The target was a PaaI family thioesterase from an Actinomycetota bacterium, and the binder was a 92-residue minibinder.

Target sequence: MDAPTQETPEEFEARRRAAEDLAAAVRALADAAVGTAVDPAVVRGTADAVRALAARLGARTTDDPYADLVRRPVDPAVPQDPMPINPIIGDCSPNRPDVTLGYRDGEVHGRACLTRRFTGPPGFAHGGITAMLADQIVAVTPGAAGRRGAITKSLAVRYRRPVPIGRELTLWGVCTPDGDDMTARFTISVADDLAIEGTAVLVPFDRMRTRRGA

Starting binder sequence: GPMTQDQVYLMIALEMLMQLDSDDPDQQRVARVLASGEFPTAEEARLIQKALKDLLKDAEKGGGYEAFKALLRKAINASPEELRRMVEEVQS

Backbone model:
């Protein structure tokens, strides 16, 4: 008895939705685990159960989860579409925070809410987490401007105010040409209060050289 | 010896004050004083309290973490001389 040689579109969509649902369930578990106050016996039993689930899922893994989960065709108006396991915006990422990015008028606009699993100092998001968020904001700014992808060459982050856990954040970014490269700017705000801002230098992927001074 | 929880929280708060890139000259002076490792003067303790008030305002935007907020209030409401001693204890 032979298995099908090719996955149908319907089979892909079912598998993709299963991956999205699993990722969301793992994120919910991770949020609940941080600071749970239930009986320690329940906590220990939960850890055992989670280890068993991890073993079951890890019994067989794909060689290329990026390629395996990308919907085709990619919608150029949806920033996360080409990056299903991206740790900040990927729909199939079990690691991502509650973040939405979109394109509007040539710019990136979005919102986020960082839950307690992203805590650095008490009550505030870890600066490295907000730096990853900033990097992802600038990384999608070429798409907002109608350009294809780019690589971040450098990122400069200024931590003007701390970012409270559990608050709605407002995200913004834009890129502009700068010679053969692009310069990006971003902000992360709590209500109208600027918390984090900075700049990036982006190298457009379609203009990268594959060799430099061999 | 081991630090109390309040001392750990104060240390974390002071590190945050050194990290933040403020345009306020008073906060810039606080960052320099704390980074120097020198014990603060009474006037510098008042500036640290002003900076801790701003930090508490940000912390109050979020829920929870009441022990940390309580430490900040304790430090803010201390006399400048008591705050000076608290800072010296976590710096040494």
């Amino acid at each position: 008895m032979d298995a099908p040689t090719q996955e149908t579109p319907e089979e892909f969509e079912a598998r993709r939705r299963a991956a999205e649902d699993l990722a969301a369930a793992v994120r919910a578990l991770a949020d609940a685990a941080v600071g749970t106050a239930v009986d320690p016996a329940v906590v220990r039993g939960t850890a055992d159960a989670v280890r068993a689930l991890a073993a079951r899922l890890g019994a067989r893994t794909t060689d290329d989860p990026y390629a395996d989960l990308v919907r085709r065709p990619v919608d150029p108006a949806v920033p996360q579409d080409p990056m299903p396991i991206n740790p900040i915006i990927g729909d199939c990422s079990p690691n991502r925070p509650d973040v939405t990015l979109g394109y509007r008028d040539g710019e990136v606009h979005g919102r986020a809410c960082l839950t307690r699993r992203f805590t650095g100092p008490p009550g505030f998001a870890h600066g490295g987490i907000t730096a990853m968020l900033a990097d992802q904001i600038v990384a999608v700014t070429p798409g907002a401007a109608g350009r294809r992808g780019a690589i971040t060459k450098s990122l400069a982050v200024r931590y003007r105010r701390p970012v409270p856990i559990g608050r709605e954040l407002t995200l913004w970014g834009v890129c502009t040409p700068d010679g053969d490269d692009m310069t990006a700017r971003f902000t992360i705000s709590v209500a109208d209060d600027l918390a984090i801002e900075g700049t990036a230098v982006l190298v457009p992927f379609d203009r990268m050289r594959t060799r430099r001074g061999a | 010896g081991p630090m109390t929880q309040d001392q750990v929280y104060l240390m974390i708060a002071l590190e945050m004050l050194m990290q933040l890139d403020s345009d306020d000259p008073d906060q810039q002076r606080v960052a320099r004083v704390l980074a120097s490792g020198e014990f603060p003067t009474a006037e510098e303790a008042r500036l640290i309290q002003k900076a801790l008030k701003d930090l508490l305002k940000d912390a109050e935007k979020g829920g929870g973490y009441e022990a940390f907020k309580a430490l900040l209030r304790k430090a803010i409401n201390a006399s400048p001389e008591e705050l000076r001693r608290m800072v010296e204890e976590v710096q040494s």

All structures and all binding outcomes described here were computed; nothing was measured at the bench.

## p.Tyr9His + p.Asp23Ser

The first mutant combined p.Tyr9His, in helix 1 of the binder, with p.Asp23Ser, in the loop that follows it. The pair was predicted to be tolerated, with no clear change in affinity, and the working design stayed as it was. Tyr9 had rested against the target's Pro122, a contact that His9 kept only weakly. Asp23 had formed a salt bridge with the target's Arg160, and Ser23 made no lasting contact in its place. The binder's Asp21, however, gained a salt bridge with Arg160. This second acid may have made up for the lost charge, which would fit the neutral result.

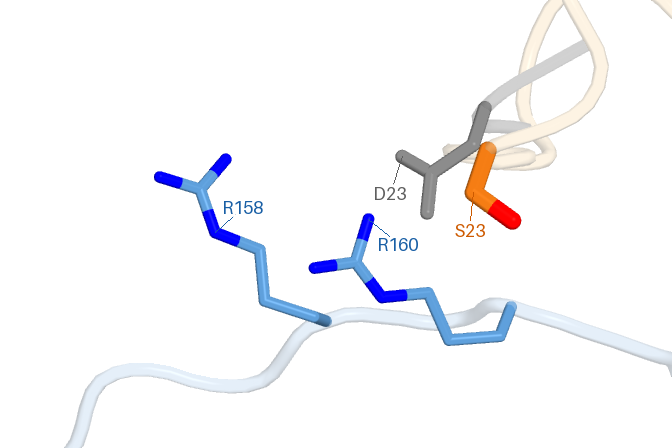
Close-up of p.Asp23Ser, with the old side chain in gray, the new one in orange and the target's Arg158 and Arg160 in blue. In every panel, a dashed line is a polar contact in that particular model; the text goes by what most predictions agree on, which may be fewer bonds.

## p.Leu55Arg

The next mutant carried a single mutation in helix 3 of the binder, p.Leu55Arg. It was predicted to be strongly damaging, and the working design was retained. Leu55 had sat against the target's Phe124, a contact between two nonpolar side chains. With Arg55 the modelling gave no trustworthy placement of the binder, so no new contacts can be described. The likely reason is that a charged side chain was a poor replacement for a nonpolar one beside Phe124.

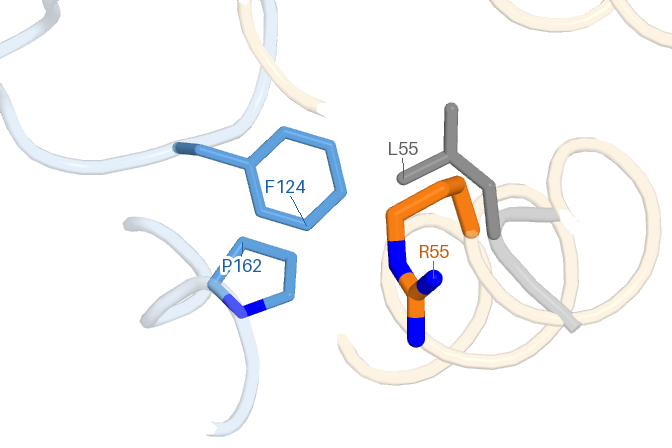
Close-up of p.Leu55Arg, with the target's Phe124 and Pro162.

## p.Asp23Glu + p.Gly62Met

Here p.Asp23Glu, in the loop after helix 1, was joined by p.Gly62Met, in the loop after helix 3. The combination was predicted to be damaging, and neither mutation was kept. Glu23 preserved the salt bridge with the target's Arg160 and also lay against that residue, while the binder's Asp21 gained a salt bridge with it. Gly62 had made only slight contact with the target's Pro164 and Ile165; Met62 reached Gly123, Phe124 and Pro164. Nearby, however, Lys61 of the binder lost its contact with Pro164, and Tyr65 lost both its hydrogen bond to Thr119 and its packing there. The larger Met62 side chain may have disturbed these neighbors, although the two mutations were not tested apart.

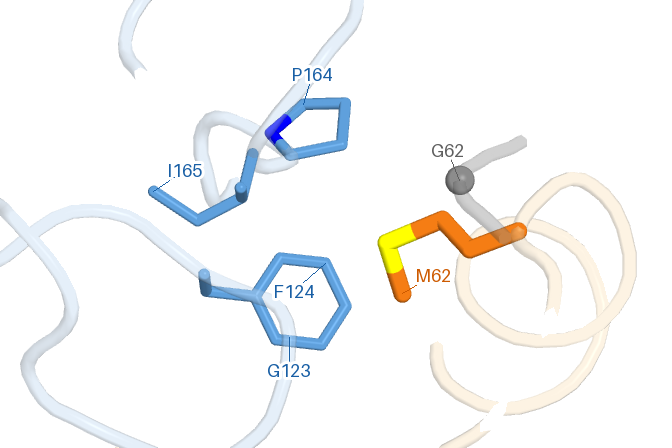
Close-up of p.Gly62Met, with the target's Gly123, Phe124, Pro164 and Ile165.

## p.Gln19Ser + p.Asp58Tyr

This mutant paired p.Gln19Ser, near the end of helix 1, with p.Asp58Tyr, in helix 3. It was predicted to be tolerated, about level with the working design, which did not change. Gln19 had made only a marginal contact with the target's Tyr159, and Ser19 made none that lasted. Asp58 had contacted Phe124 and Pro162 and formed a salt bridge with Arg161. Tyr58 instead formed hydrogen bonds to Arg161 and Asp193, packed against those two residues and Val190, and made a backbone hydrogen bond to Arg167. In exchange, the binder's Lys61 lost its salt bridge with Asp193 and its contact with Pro164. The new polar and aromatic contacts may roughly have balanced the lost charge pairs.

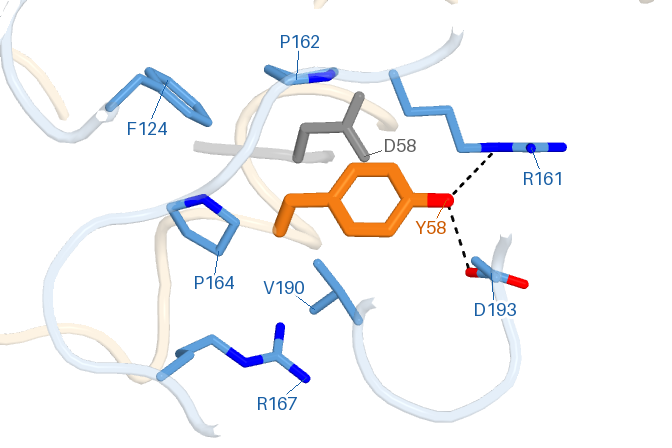
Close-up of p.Asp58Tyr, with target residues including Phe124, Arg161, Pro162, Arg167 and Asp193.

## p.Ala59Leu

A single mutation followed in helix 3, p.Ala59Leu. It was predicted to be tolerated, and the working design kept Ala59. Alanine had touched the target's Phe124; the longer leucine covered both Phe124 and Gly123. Next to it, the binder's Asp58 lost its salt bridge with Arg161 and its contact with Pro162, though it gained one with Pro164. Extra nonpolar contact at position 59 may therefore have been offset by the weakened charge pairing at position 58.

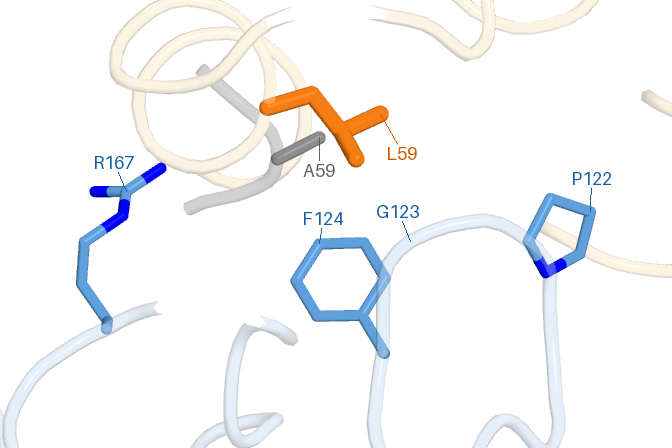
Close-up of p.Ala59Leu, with the target's Pro122, Gly123, Phe124 and Arg167.

## p.Met16Leu + p.Gln19Tyr

Both mutations in this mutant, p.Met16Leu and p.Gln19Tyr, lay in helix 1. Together they were predicted to be strongly damaging, and the working design was left unchanged. Met16 had nestled among the target's Pro121, Phe124 and Pro162, while Gln19 had only grazed Tyr159. No reliable pose was obtained for the mutant, so its contacts cannot explain the loss. Leucine is nonpolar like methionine but shaped differently, and tyrosine is much bulkier than glutamine; either change, or both, may have been responsible.

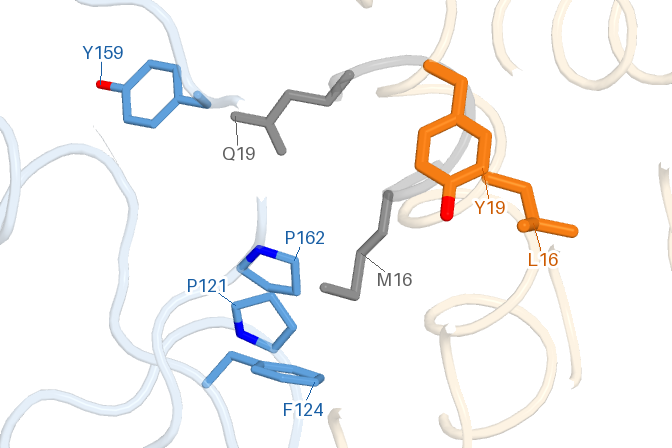
Close-up of p.Met16Leu and p.Gln19Tyr, with the mutant laid onto the earlier design's pose beside the target's Pro121, Phe124, Tyr159 and Pro162.

## p.Lys61Trp

The single mutation p.Lys61Trp was placed at the end of helix 3. It was predicted to be tolerated, and Lys61 remained in the working design. Lysine had formed a salt bridge with the target's Asp193, a backbone hydrogen bond to Arg167 and packing contacts with Pro164 and Arg167, but its positive charge also lay close to that of Arg161. Trp61 kept only the packing on Arg167. Elsewhere, the binder's Asp21 lost its backbone hydrogen bond to Arg160, and Tyr65 gained a contact with Arg116. Relief from the like charge near Arg161 may have helped to offset the lost bonds.

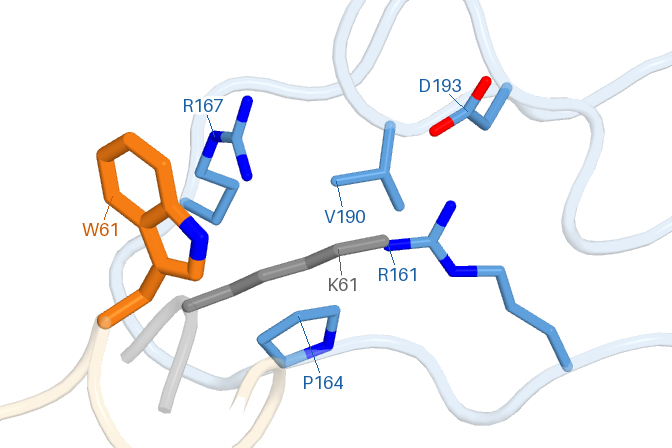
Close-up of p.Lys61Trp, with the target's Arg161, Pro164, Arg167, Val190 and Asp193.

## p.Glu15Met + p.Met16Gln

Two neighbors in helix 1 were changed together, p.Glu15Met and p.Met16Gln. The mutant was predicted to be damaging and was not carried forward. Position 15 made no lasting contact with the target before or after the change. At position 16, methionine had packed on Pro121, Phe124 and Pro162, whereas Gln16 kept only faint contact with the two prolines and none with Phe124. A polar side chain probably suited this nonpolar surface less well, although the pair was not separated. New contacts from the binder's Leu55 and Tyr65 did not rescue the prediction.

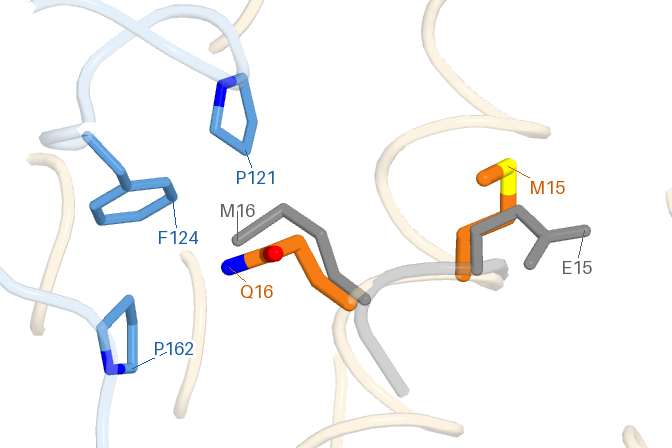
Close-up of p.Met16Gln and p.Glu15Met, with the target's Pro121, Phe124 and Pro162.

## p.Asp21Phe + p.Gly63Glu

This mutant joined two loop mutations, p.Asp21Phe after helix 1 and p.Gly63Glu after helix 3. The pair was predicted to be advantageous, and both mutations were carried forward. Asp21 had formed a salt bridge with the target's Arg158, a backbone-to-backbone hydrogen bond with Tyr159 and a further backbone hydrogen bond to Arg160. Phe21 gave up the salt bridge and the bond to Arg160, but packed on Arg158 and kept the backbone pairing with Tyr159. An aromatic ring can pack favorably against an arginine side chain, which may have contributed. Position 63 showed no lasting contact in either form, and the two effects could not be told apart.

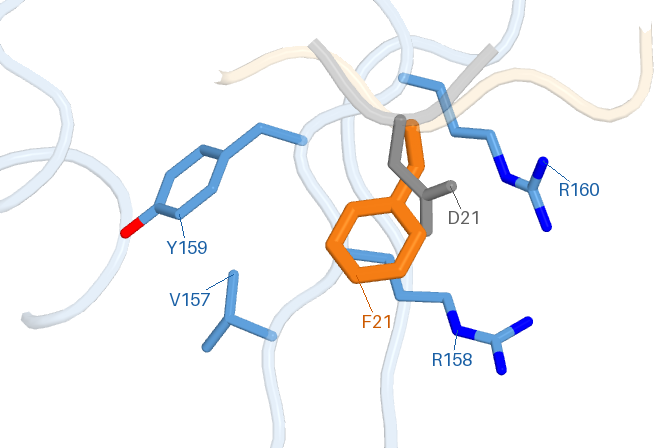
Close-up of p.Asp21Phe, with the target's Val157, Arg158, Tyr159 and Arg160.

## p.Glu15Gln

With Phe21 and Glu63 now in the working design, p.Glu15Gln was tested alone in helix 1. It was predicted to be tolerated, and Glu15 was kept. Neither glutamate nor glutamine made a lasting contact with the target, and no other contact changed. The loss of a negative charge at this position thus appeared to matter little.

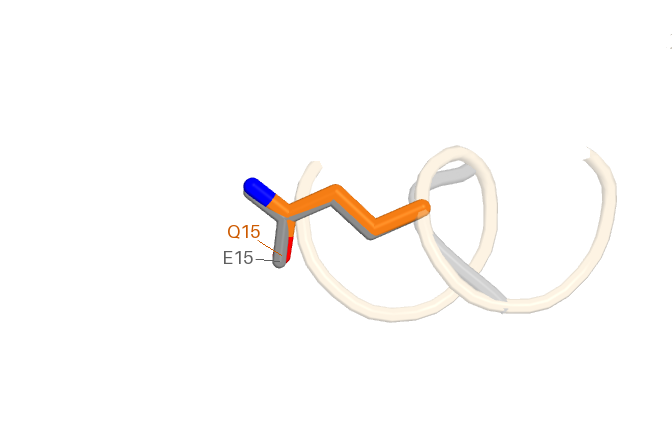
Close-up of p.Glu15Gln, where no target residue lies close enough to be drawn.

## p.Leu20Val + p.Lys61Leu

The next pair was p.Leu20Val, in the loop after helix 1, and p.Lys61Leu, at the end of helix 3. It was predicted to be damaging, and the working design stood. Leu20 had spanned the target's Tyr159, Arg161 and Pro162; the shorter Val20 contacted only Arg160. Leu61 packed on Pro164 and Arg167 but lost lysine's salt bridge with Asp193 and its backbone hydrogen bond to Arg167. The binder's Glu63 gained a backbone pairing with Ile165 and a contact with Gly166, yet this was evidently not enough. The smaller side chain at position 20 and the missing charge at position 61 may each have contributed.

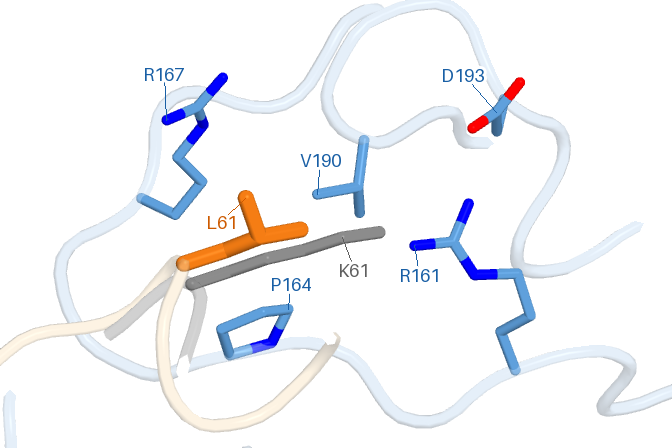
Close-up of p.Lys61Leu, with the target's Arg161, Pro164, Arg167, Val190 and Asp193.

## p.Ala59Lys + p.Tyr65Lys

Two lysines were introduced here, p.Ala59Lys in helix 3 and p.Tyr65Lys in the loop before helix 4. The mutant was predicted to be strongly damaging and was dropped. Ala59 had touched the target's Phe124, while Tyr65 had formed a hydrogen bond to Thr119 and packed on Pro122 and Gly123. No dependable pose was found for the double mutant. Two added positive charges were probably unwelcome on a target surface rich in arginine, but the share of each lysine is unknown.

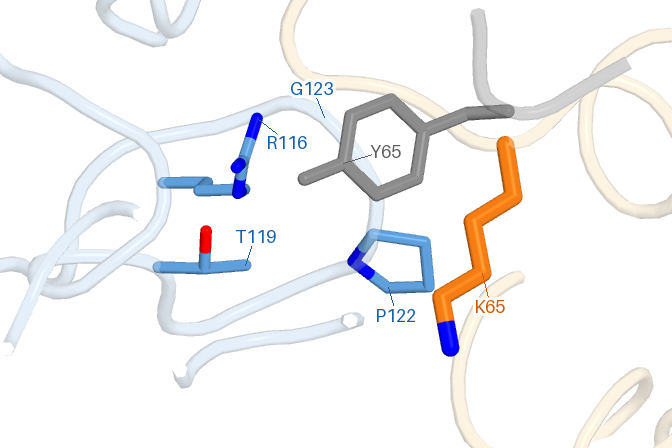
Close-up of p.Tyr65Lys, with the mutant laid onto the earlier design's pose beside the target's Arg116, Thr119, Pro122 and Gly123.

## p.Asp23Asn + p.Tyr65Gln

This mutant combined two loop mutations, p.Asp23Asn and p.Tyr65Gln. It was predicted to be damaging, so Asp23 and Tyr65 both remained. Asn23 replaced the salt bridge with the target's Arg160 by a hydrogen bond to the same residue. Gln65 still packed on Pro122 and Gly123 but lost the hydrogen bond to Thr119. The binder's Phe21 gained a backbone hydrogen bond to Arg160. The loss of a negative charge facing Arg160 is one plausible reason, though the change at position 65 may have contributed as well.

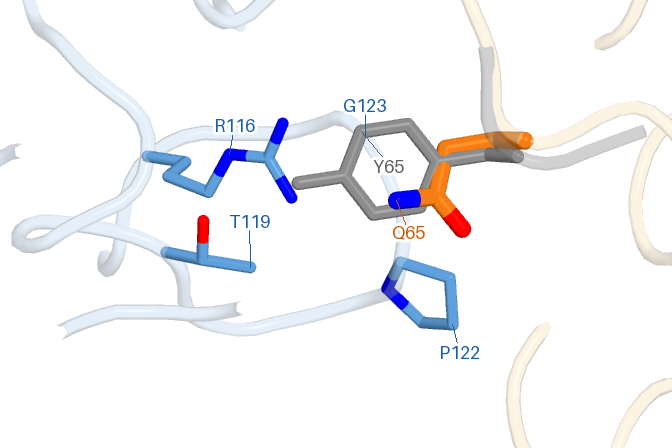
Close-up of p.Tyr65Gln, with the target's Arg116, Thr119, Pro122 and Gly123.

## p.Ala59Leu, with Phe21 and Glu63 present

The mutation p.Ala59Leu was then repeated, this time in the design carrying Phe21 and Glu63. In this setting it was predicted to be damaging, and Ala59 was kept again. Leu59 once more covered the target's Gly123 and Phe124. Meanwhile the binder's Lys61 lost its salt bridge with Asp193 and its packing on Pro164, and Asp58 exchanged Pro162 for Pro164. The lost charge pair at Lys61 may have outweighed the added nonpolar contact.

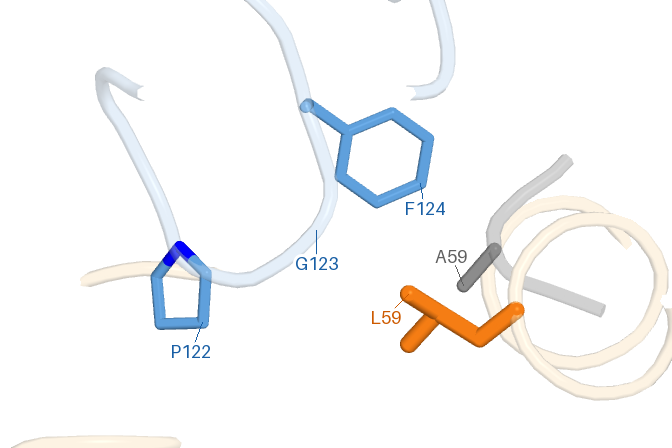
Close-up of p.Ala59Leu in the updated design, with the target's Pro122, Gly123 and Phe124.

## p.Tyr65Trp

A single aromatic exchange, p.Tyr65Trp, was made in the loop before helix 4. It was predicted to be tolerated, and the working design kept Tyr65. Trp65 lost the hydrogen bond to the target's Thr119 but packed on that residue, while still contacting Pro122 and Gly123. The larger aromatic surface may have compensated for the missing bond.

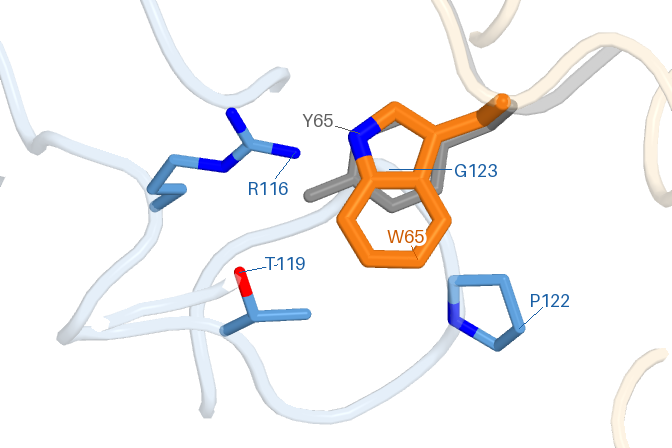
Close-up of p.Tyr65Trp, with the target's Arg116, Thr119, Pro122 and Gly123.

## p.Tyr65Asp

The same position was then changed to an acid, p.Tyr65Asp. This single mutation was predicted to be advantageous, and Asp65 entered the working design. Locally, contacts were lost: Asp65 kept only Pro122, without the hydrogen bond to Thr119 or the packing on Gly123. Elsewhere, the binder's Leu20 gained a contact with Arg160, and Glu63 gained a backbone pairing with Ile165. Since the target surface is rich in arginine, a negative charge may have been favorable here even without a direct salt bridge; the listed contacts alone do not settle the matter.

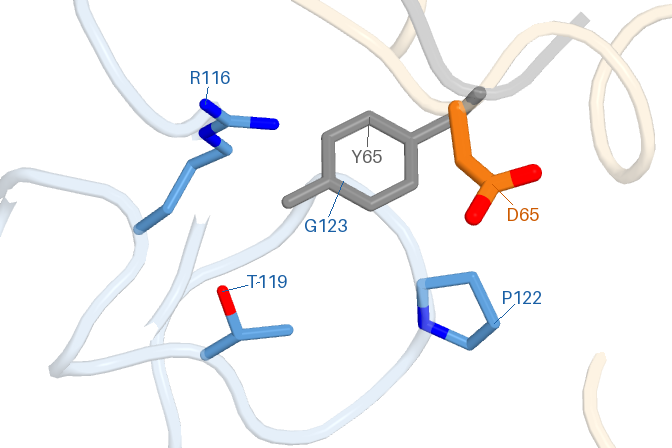
Close-up of p.Tyr65Asp, with the target's Arg116, Thr119, Pro122 and Gly123.

## p.Ala59Leu + p.Lys69Ala

The last mutant brought p.Ala59Leu back, now alongside Asp65 and together with p.Lys69Ala in helix 4. The pair was predicted to be advantageous, and both mutations were adopted. Leu59 again packed on the target's Gly123 and Phe124. Position 69 made no lasting contact in either form. The binder's Glu63 gained a salt bridge with Arg116, and Phe68 gained a contact with Phe124. Greater nonpolar coverage of Phe124 may have helped, but the contribution of p.Lys69Ala was not isolated.

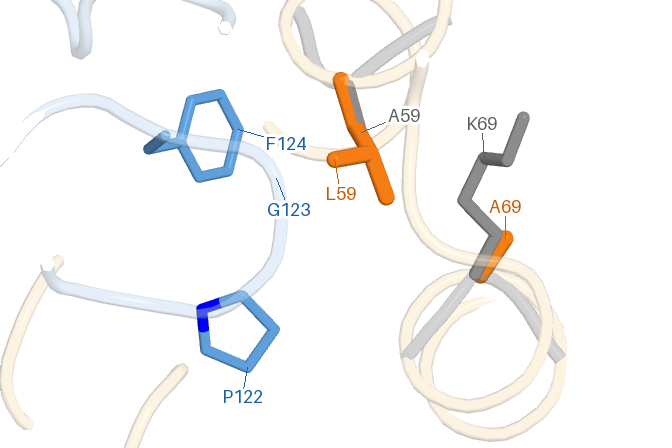
Close-up of p.Ala59Leu and p.Lys69Ala, with the target's Pro122, Gly123 and Phe124.

## The final design and what the target favors

The best design overall carried p.Asp21Phe + p.Gly63Glu + p.Tyr65Asp + p.Ala59Leu + p.Lys69Ala and was predicted to bind far better than the starting design.

Final binder sequence: GPMTQDQVYLMIALEMLMQLFSDDPDQQRVARVLASGEFPTAEEARLIQKALKDLLKDLEKGEGDEAFAALLRKAINASPEELRRMVEEVQS

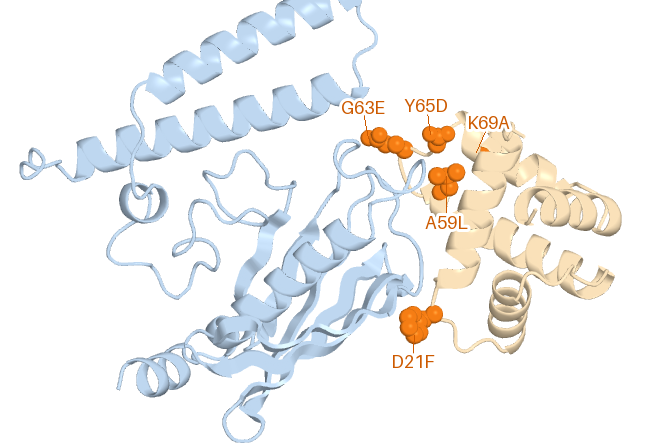
The whole final complex, with the target in pale blue, the binder in pale orange and the side chains that differ from the starting design as orange spheres.

The predictions favor a nonpolar core facing the target's Pro121, Pro122, Phe124 and Pro162, supplied by the binder's Tyr9, Ile12, Met16, Leu20, Leu55 and Phe68. Leu55 is the clearest case, since arginine alone was strongly damaging there. Met16 and Leu20 also appear best kept, but their replacements were tested only in pairs. Leu59 can extend this core, although its predicted effect ranged from damaging to tolerated alone, and it was advantageous only together with p.Lys69Ala.

Around the core, the target's arginines favor acidic or aromatic partners. Asp65 was advantageous on its own, tryptophan was tolerated there, and glutamine and lysine appeared only in damaging pairs. Phe21 suits Arg158, with the reservation that it arrived together with Glu63, which later paired with Arg116. Asp23 pairs with Arg160, yet serine was tolerated there in one pair, so that salt bridge may not be essential. At position 58, aspartate and tyrosine both seem workable. Lys61 is the useful exception among positive charges because it can reach Asp193; tryptophan was tolerated in its place, while leucine was tested only in a damaging pair.

What the predictions advise against is a charged side chain facing Phe124, added lysines near the arginine-rich surface and, more tentatively, a bulky residue at Gly62.